# Side-chain requirements for a minibinder against a YdhG-like protein

An arginine on one helix of the target, a bacterial YdhG-like domain-containing protein, was the most distinctive residue of the binding site. Its charged tip could pair with acidic side chains, while its long stem offered a surface for nonpolar ones.

Target sequence: MNNANVLMVDEKYQSYPEGIRDKLLSLRRLVIDVSKKIDLPAQVQETLNANEPSFVVDGGSPIRIDWKSQTPNQYAMYFQCKTKLVDTFKELYDDTFRFDDDKGIVFTVDDDIATRELAHCISLSLRYHQIKHLPLLGV

Starting 63-residue minibinder: MTEYEKFFDRFIEFLENESEFSEEEKEFFEAFREFFRKNRKKYPGGLKGIYEAFLKEYEEENQ

Folding the sequences together gives this model.
């Protein structure tokens, strides 16, 4: 249920080291802010998927954010690998982001985020099924 | 805000809801979209790298 998801997700964010938690909460905020700007058929829901925060909406492709203690100075935003998303992001923003193969975008804790460009990537994922058949997802 | 950032914000809005744009703006952003799709492998830097080349060419064609 929505209340149980809120508690589990909030507990997950509290489990991260403080500096990383702030970075992941900034990504969370950006996903929610983008979701409010674009025309979506339903509200974005946040849950845990494989113990990682995940953002899900009807008509969209899930967005996941992640941090691993093995690479403590990095965090990431992941997109579904069966989609055109990351391939499209590479066409649009190759010099802007560091990519983890075809899986997502990797951030270093010491670097600023290209927020405009990331917001666009988020919007493409949230609208994916609406735009998935367009060349370059409509770009 | 830089000129590119102003262009970027407006272009993203165009891609999301072009019906709210004037015919002149639509023509401009459609021309950019076609230029990007045709030339995306020719210039480095994705959208930003293409933008400056496009403006130069577009302005020359519309003098």
């Amino acid at each position: 249920m929505n209340n149980a998801n809120v508690l589990m997700v909030d507990e997950k964010y509290q489990s991260y080291p403080e500096g990383i938690r702030d970075k992941l909460l900034s990504l969370r905020r950006l996903v929610i802010d983008v979701s409010k700007k674009i025309d979506l058929p339903a509200q974005v829901q946040e849950t845990l998927n494989a113990n990682e925060p995940s953002f899900v909406v009807d008509g969209g492709s899930p967005i996941r954010i992640d941090w691993k203690s093995q690479t403590p100075n990095q965090y990431a935003m992941y997109f579904q690998c069966k989609t055109k998303l990351v391939d499209t992001f590479k066409e649009l923003y190759d010099d802007t982001f560091r990519f983890d193969d075809d899986k997502g975008i990797v951030f270093t804790v010491d670097d600023d985020i290209a927020t405009r460009e990331l917001a666009h990537c988020i919007s493409l994922s949230l609208r994916y099924h609406q735009i998935k058949h367009l060349p370059l997802l409509g770009v | 805000m830089t000129e590119y950032e102003k262009f970027f914000d407006r272009f993203i809005e165009f891609l999301e809801n072009e019906s709210e744009f004037s015919e002149e703006e639509k023509e401009f952003f459609e021309a950019f979209r076609e230029f990007f799709r045709k030339n995306r492998k020719k210039y480095p830097g994705g959208l930003k790298g293409i933008y400056e080349a496009f403006l130069k060419e577009y302005e020359e064609e519309n003098q």

All structures and outcomes described here were computational predictions, and none was tested by experiment.

In the starting complex, this arginine, Arg116, formed salt bridges with Glu5 and Asp9 of the binder's first helix and lay against its Phe8. The binder's second helix met target Leu92, Leu136 and the terminal Val139, while the following loop and the start of the third helix reached target Glu91, Leu92, Tyr93 and Asp95. Each design was made by replacements in the best binder so far, called the reference, and was compared with it.

## 1. Y4V, D9Q, E16I and R33I

With Y4V, D9Q, E16I and R33I, the design was expected to be a much weaker binder than the start. Binder Gln9 lacked the charge that had paired Asp9 with target Arg116, and Ile33 lost the contact of Arg33 with target Val139. Faint contacts from positions 4 and 16 also vanished, and the binder sat differently. No single replacement could be blamed.

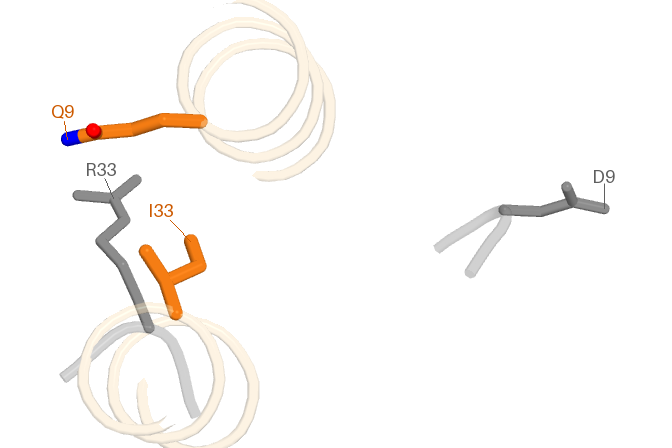
R33I and D9Q, with the old binder laid onto the new pose; old side chains are gray, new ones orange and target residues blue, though none is close enough to appear here. Here and below, any dashes link polar atoms that lie close in one sampled model; only those that persist from model to model count as bonds in the text.

## 2. F11I, F36D, R37K and K41L

Combining F11I, F36D, R37K and K41L was expected to give a much weaker binder, and no reliable placement emerged. Binder Phe36 had rested against target Leu92, Leu136 and Val139. A carboxylate plausibly suited that nonpolar patch poorly, although positions 11 and 37, which also met target Val139, changed too.

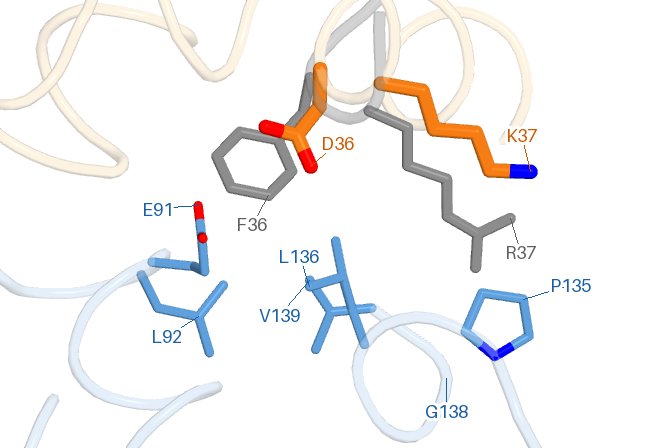
F36D and R37K laid onto the earlier pose, with target Glu91, Leu92, Pro135, Leu136, Gly138 and Val139.

## 3. K48T

K48T alone, in the third helix, was expected to make a much weaker binder, one with no dependable bound position. Binder Lys48 had no persistent target contact, so the contacts did not explain this. Threonine, which favors helices less, may have disturbed the backbone at neighboring Leu47.

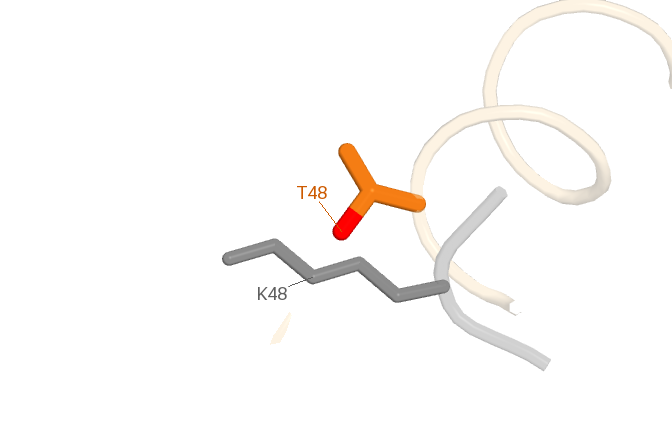
K48T laid onto the earlier pose, with no target residue near enough to draw.

## 4. R37H

The R37H design was expected to be a stronger binder and became the reference. In the second helix, His37 kept the arginine's hydrogen bond to the backbone of target Val139 and added contact with target Leu136. The compact ring apparently suited a spot with both polar and nonpolar partners, even though binder Phe36 lost touch with Val139.

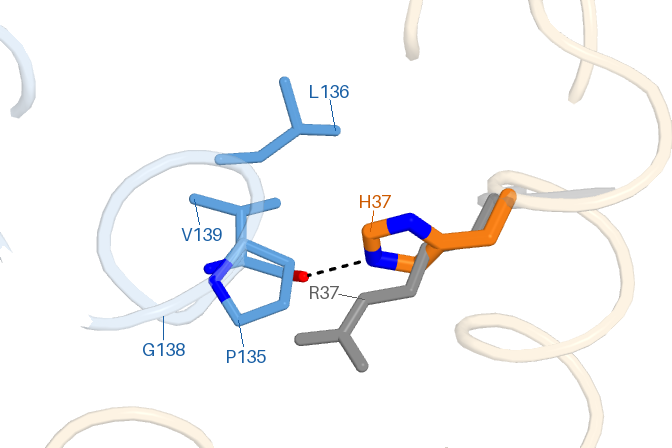
R37H beside target Pro135, Leu136, Gly138 and Val139.

## 5. R33W, F36N, R40K and G46I

R33W, F36N, R40K and G46I together yielded what was expected to be a much weaker binder, of uncertain placement. In the reference, binder Arg33 and Gly46 had hydrogen-bonded to target Gly138 and Asp94, respectively, and Arg40 had paired with target Glu91. Polar asparagine was probably also a poor substitute for Phe36 against the target leucines.

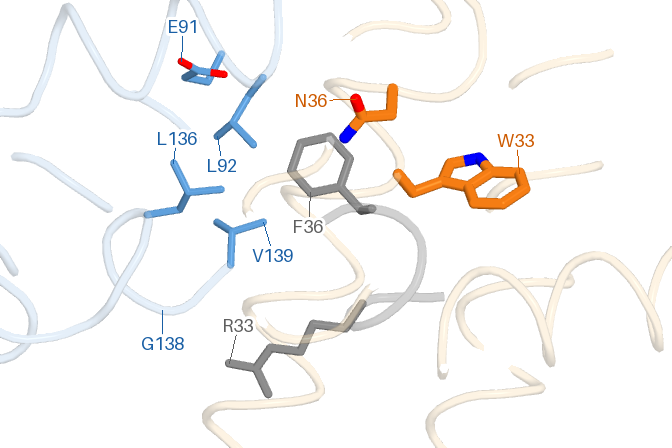
R33W and F36N laid onto the earlier pose, with target Glu91, Leu92, Leu136, Gly138 and Val139.

## 6. F8E and E16W

After F8E and E16W, a much weaker binder was expected, and the complex could not be modelled reliably. Binder Phe8 had lain against target Tyr93, Arg116 and Glu117, whereas Glu16 had only grazed the target. Glutamate at position 8 may have both removed nonpolar cover and repelled Glu117.

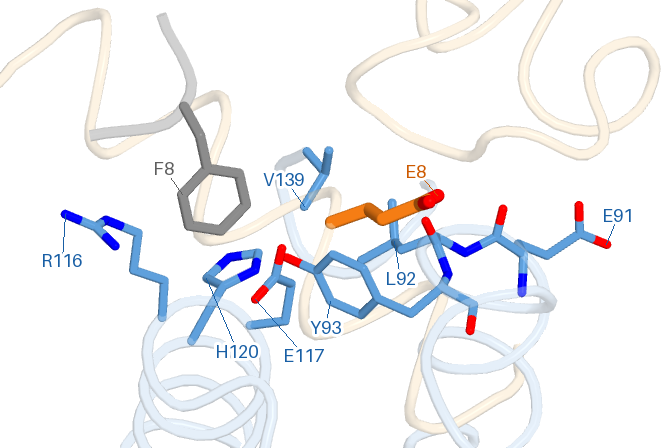
F8E laid onto the earlier pose, with target residues including Tyr93, Arg116, Glu117 and His120.

## 7. E5R, L15F, R40N and L47M

The design carrying E5R, L15F, R40N and L47M was expected to be a far weaker binder and had no well-defined pose. It removed binder Glu5 and Arg40, salt-bridge partners of target Arg116 and Glu91, and altered the leucines that met target Val139 and Tyr93. Repulsion between the new Arg5 and Arg116 was one plausible contributor.

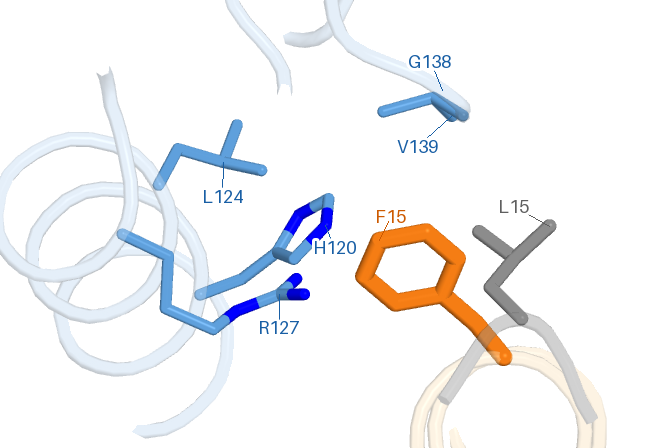
L15F with target His120, Leu124, Arg127, Gly138 and Val139.

## 8. E13I

E13I was expected to leave binding about the same, and it was not carried forward. Neither glutamate nor isoleucine at this binder loop position made lasting contact with the target in this design.

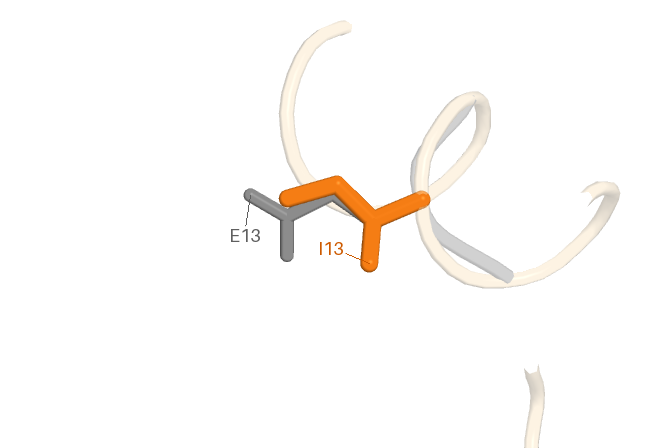
E13I, with no target residue within drawing distance.

## 9. R40K

R40K was expected to produce a weaker binder. In the loop after the second helix, Lys40 still touched target Leu136 but lost the salt bridge to target Glu91. Since the charge was unchanged, arginine's longer reach and broader hydrogen-bonding group probably mattered.

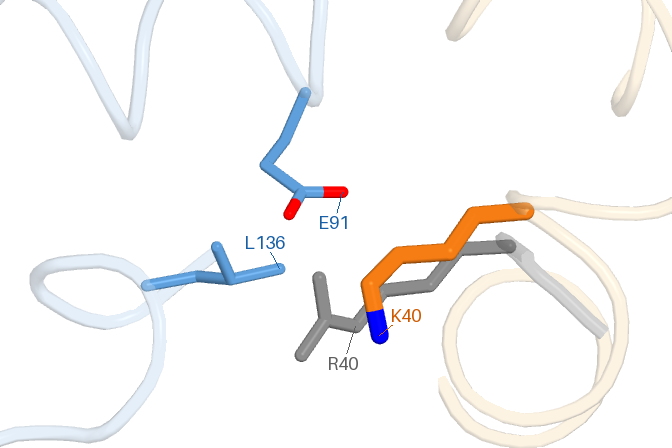
R40K beside target Glu91 and Leu136.

## 10. E5A, L15K, P44V and L47M

With E5A, L15K, P44V and L47M, the expectation was a much weaker binder. Binder Ala5 touched target Arg116 without a salt bridge, and Met47 kept the backbone hydrogen bond to target Leu92 but lost target Tyr93. Binder Lys15 gained a hydrogen bond to the backbone of target Gly138 as Arg33 lost its own, while position 44 stayed peripheral. The losses may have outweighed that gain.

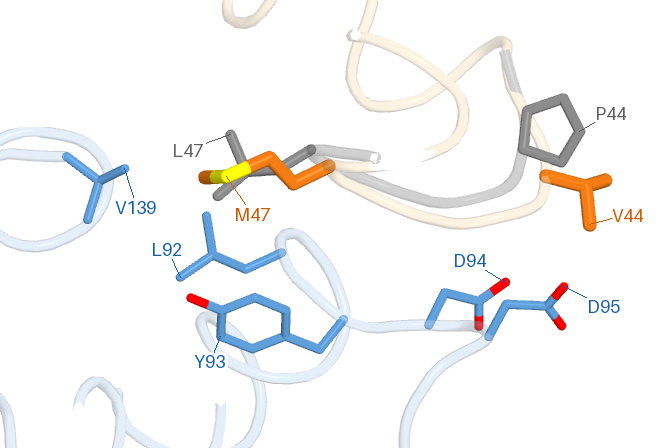
L47M and P44V with target Leu92, Tyr93, Asp94, Asp95 and Val139.

## 11. F8W, R33K, F36D and R40K

F8W, R33K, F36D and R40K were expected to make a far weaker binder, for which no trustworthy arrangement was found. R40K had already been unfavorable alone. Extra bulk beside target Arg116 and a charge against target Leu92 and Leu136 could have added to the cost.

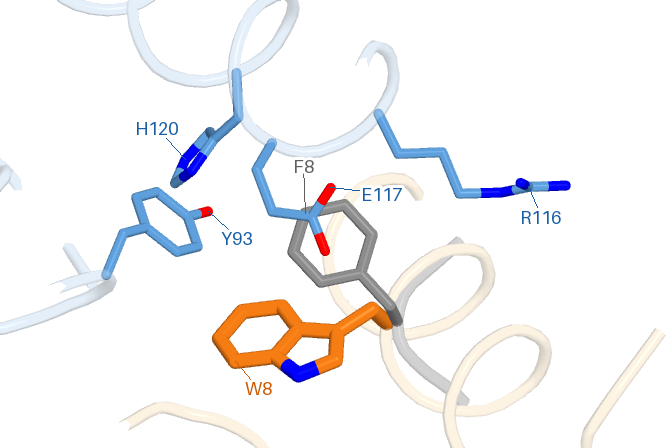
F8W laid onto the earlier pose, with target Tyr93, Arg116, Glu117 and His120.

## 12. F8Y, D9E, L15W and Q63D

The combination of F8Y, D9E, L15W and Q63D was expected to be a much weaker binder. Yet binder Tyr8 added a hydrogen bond to target Tyr93, Glu9 kept the salt bridge to target Arg116, and Trp15 spread across target His120, Leu124, Gly138 and Val139. Position 63 stayed out of contact. Apart from a lost hydrogen bond between binder Arg33 and Gly138, the contacts offered little explanation.

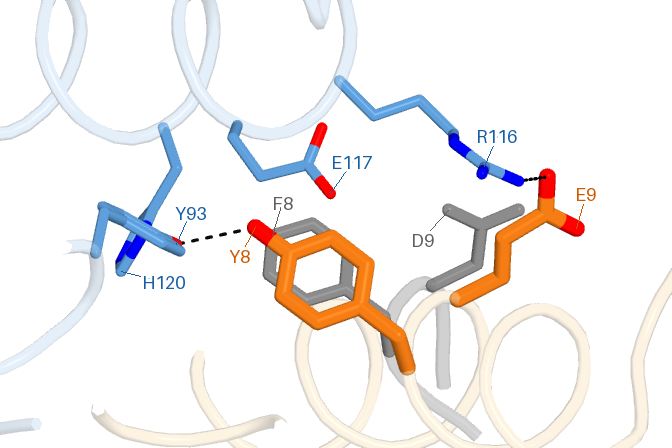
F8Y and D9E beside target Tyr93, Arg116, Glu117 and His120.

## 13. F8Y, D9N, L15A and R33E

From F8Y, D9N, L15A and R33E came a design expected to be a much weaker binder, with its position unresolved. Binder Asn9 could not replace the charge facing target Arg116. Shortening Leu15 and reversing the charge of Arg33 may also have loosened the binder's hold on target Val139.

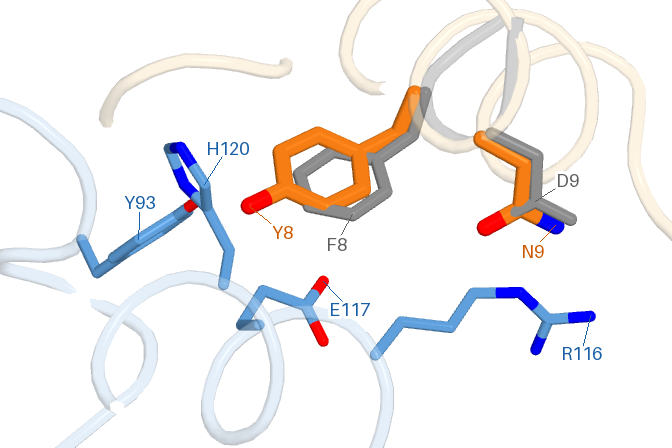
F8Y and D9N laid onto the earlier pose, with target Tyr93, Arg116, Glu117 and His120.

## 14. E13I, F14Y, L15G and F21L

The loop replacements E13I, F14Y, L15G and F21L were expected to give a stronger binder, and all joined R37H in the reference. Previously unengaged, binder position 13 now met target Arg116, Ala119 and His120 and made a backbone hydrogen bond to target Ser123. Binder Tyr14 newly reached target Val34, Lys37 and Ile38. Gly15 gave up the leucine's contact with target Val139, which binder Phe36 regained, and His37 added target Pro135. Leu21 stayed off the interface.

Because E13I alone had changed little, its new contacts seemed to depend on the accompanying replacements. Flexible glycine may have let the loop turn toward the target, but this was not isolated.

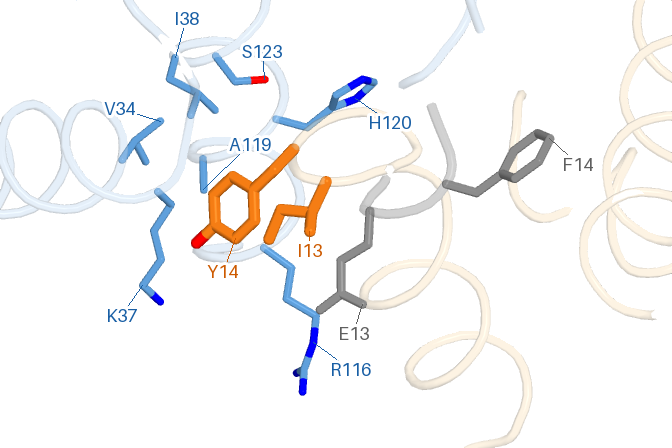
F14Y and E13I, with the old binder laid onto the new pose, beside target Val34, Lys37, Ile38, Arg116, Ala119, His120 and Ser123.

## 15. R40I

The R40I design was expected to be a much weaker binder. Isoleucine preserved contact with target Leu136 but could not pair with target Glu91, and binder Leu47 no longer nestled against target Leu92. Binder Lys41 took up a salt bridge to Glu91, apparently without compensating. As with R40K, contact with Leu136 seemed insufficient.

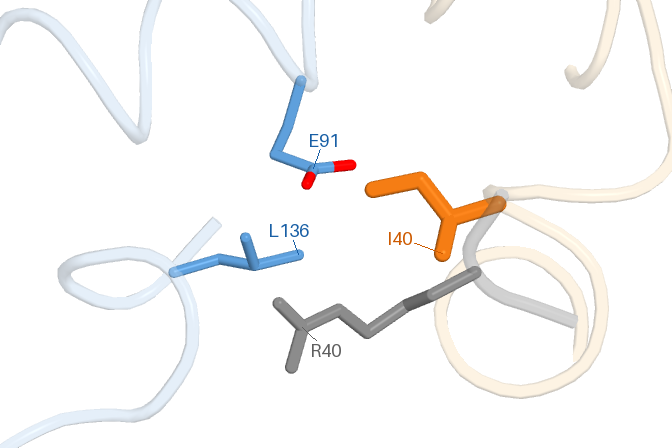
R40I beside target Glu91 and Leu136.

## 16. F8S and Y14S

Introducing F8S and Y14S was expected to leave a far weaker binder. Ser8 only brushed target Arg116, where phenylalanine had also covered Tyr93, Glu117 and His120, and Ser14 lost the patch around target Val34. Binder Ile13 shed most of its contacts, despite gains elsewhere by Phe11, Glu16 and Arg40. Serine was probably too small and polar for one or both sites.

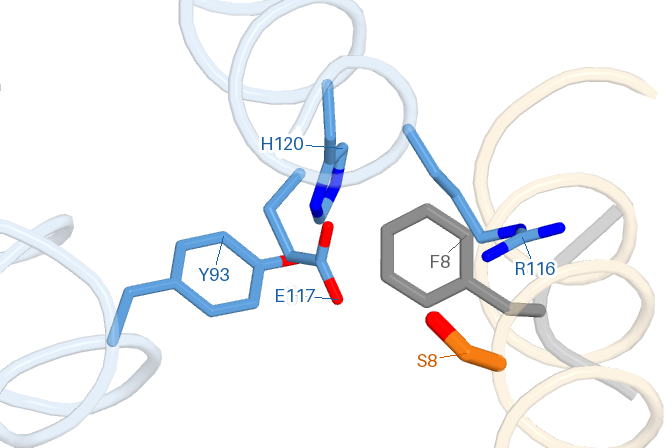
F8S with target Tyr93, Arg116, Glu117 and His120.

## 17. E5D, I12Y, H37M and K41R

For E5D, I12Y, H37M and K41R, a much weaker binder was expected. Binder Asp5 retained its salt bridge, Arg41 formed one with target Glu91, and Tyr12 added target Val139 and Arg127. However, Met37 lost the histidine's hydrogen bond to Val139 and its contact with target Pro135, while binder Tyr14 left target Val34 and Ile38. These losses plausibly dominated.

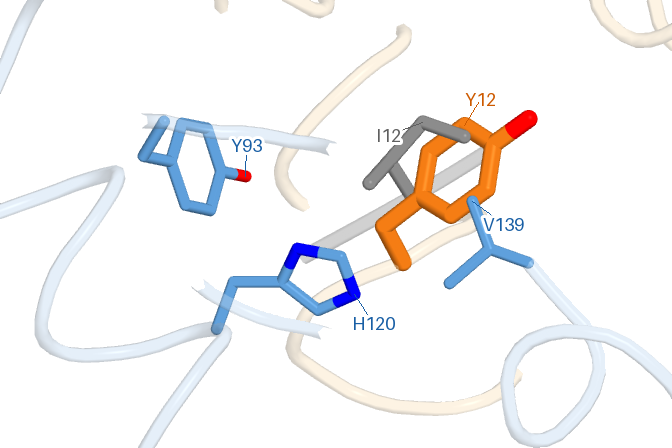
I12Y beside target Tyr93, His120 and Val139.

## 18. F8L and F36L

With F8L and F36L, the design was expected to be a stronger binder, and it became the reference. Binder Leu8 kept target Arg116 and Glu117 but released Tyr93 and His120, while Leu36 kept target Leu136 and Val139 but released Leu92. Binder Arg33 gained a hydrogen bond to the Val139 backbone. Smaller side chains that remained nonpolar may have let the helices settle better, although neither replacement could be credited alone.

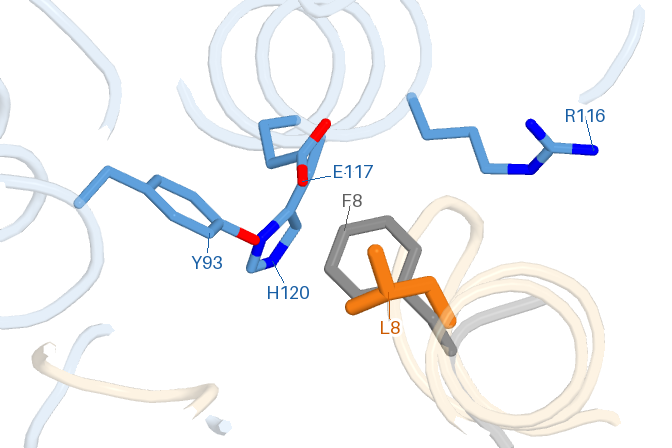
F8L with target Tyr93, Arg116, Glu117 and His120.

## 19. L8Y, D9W, G46F and L47Y

L8Y, D9W, G46F and L47Y were expected to result in a much weaker binder, which could not be placed with confidence. Tryptophan removed the charge that binder Asp9 had offered target Arg116. The added aromatic rings may also have crowded that region and the close approach of binder Leu47 to target Leu92 and Tyr93.

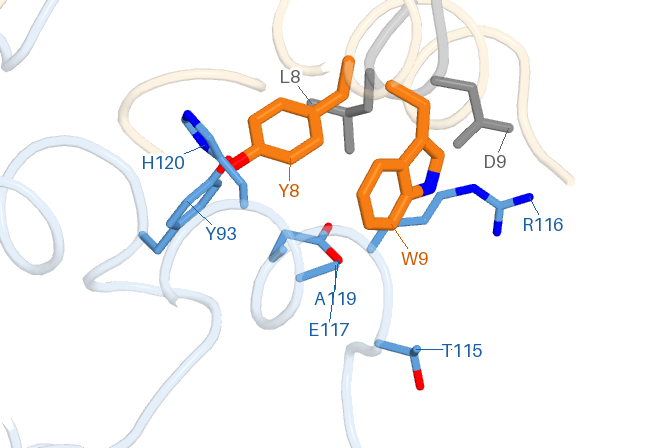
L8Y and D9W laid onto the earlier pose, with target Tyr93, Thr115, Arg116, Glu117, Ala119 and His120.

## What the target wanted from a binder

Design 18 was the best overall and was expected to be a much stronger binder than the start, with a confidently modelled interface. It carried F8L, E13I, F14Y, L15G, F21L, F36L and R37H.

Final sequence: MTEYEKFLDRFIIYGENESELSEEEKEFFEAFREFLHKNRKKYPGGLKGIYEAFLKEYEEENQ

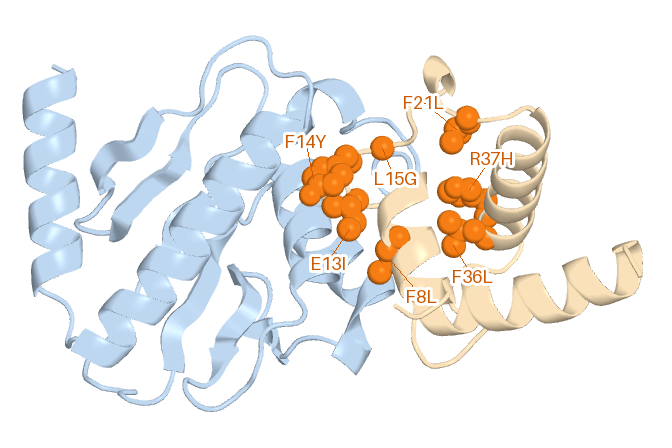
The whole final complex, with the target pale blue, the binder pale orange and side chains that differ from the start as orange spheres.

The predictions favored surrounding target Arg116 with acidic side chains at binder positions 5 and 9 and nonpolar ones at 8 and 13, with Ile12 against target His120. Ile13, Tyr14 and Gly15 were favored as a group, introduced alongside Leu21, that extended the interface to target Val34, Lys37 and Ile38.

At the target's terminal loop, the preferred binder residues were Arg33 and His37, which hydrogen-bonded to the Val139 backbone, and a nonpolar residue at 36. Leucines at 8 and 36 together fared better than phenylalanines. Binder Arg40 was the favored partner for target Glu91, while Gly45 and Leu47 supplied backbone hydrogen bonds to target Asp95 and Leu92.

The predictions argued directly against lysine or isoleucine at binder position 40 and threonine at 48. Less certainly, because the replacements came in groups, they disfavored losing the acids at 5 and 9, polar residues at 8 or 36, and larger rings at 8. Added bulk and extra contacts did not by themselves improve predicted binding.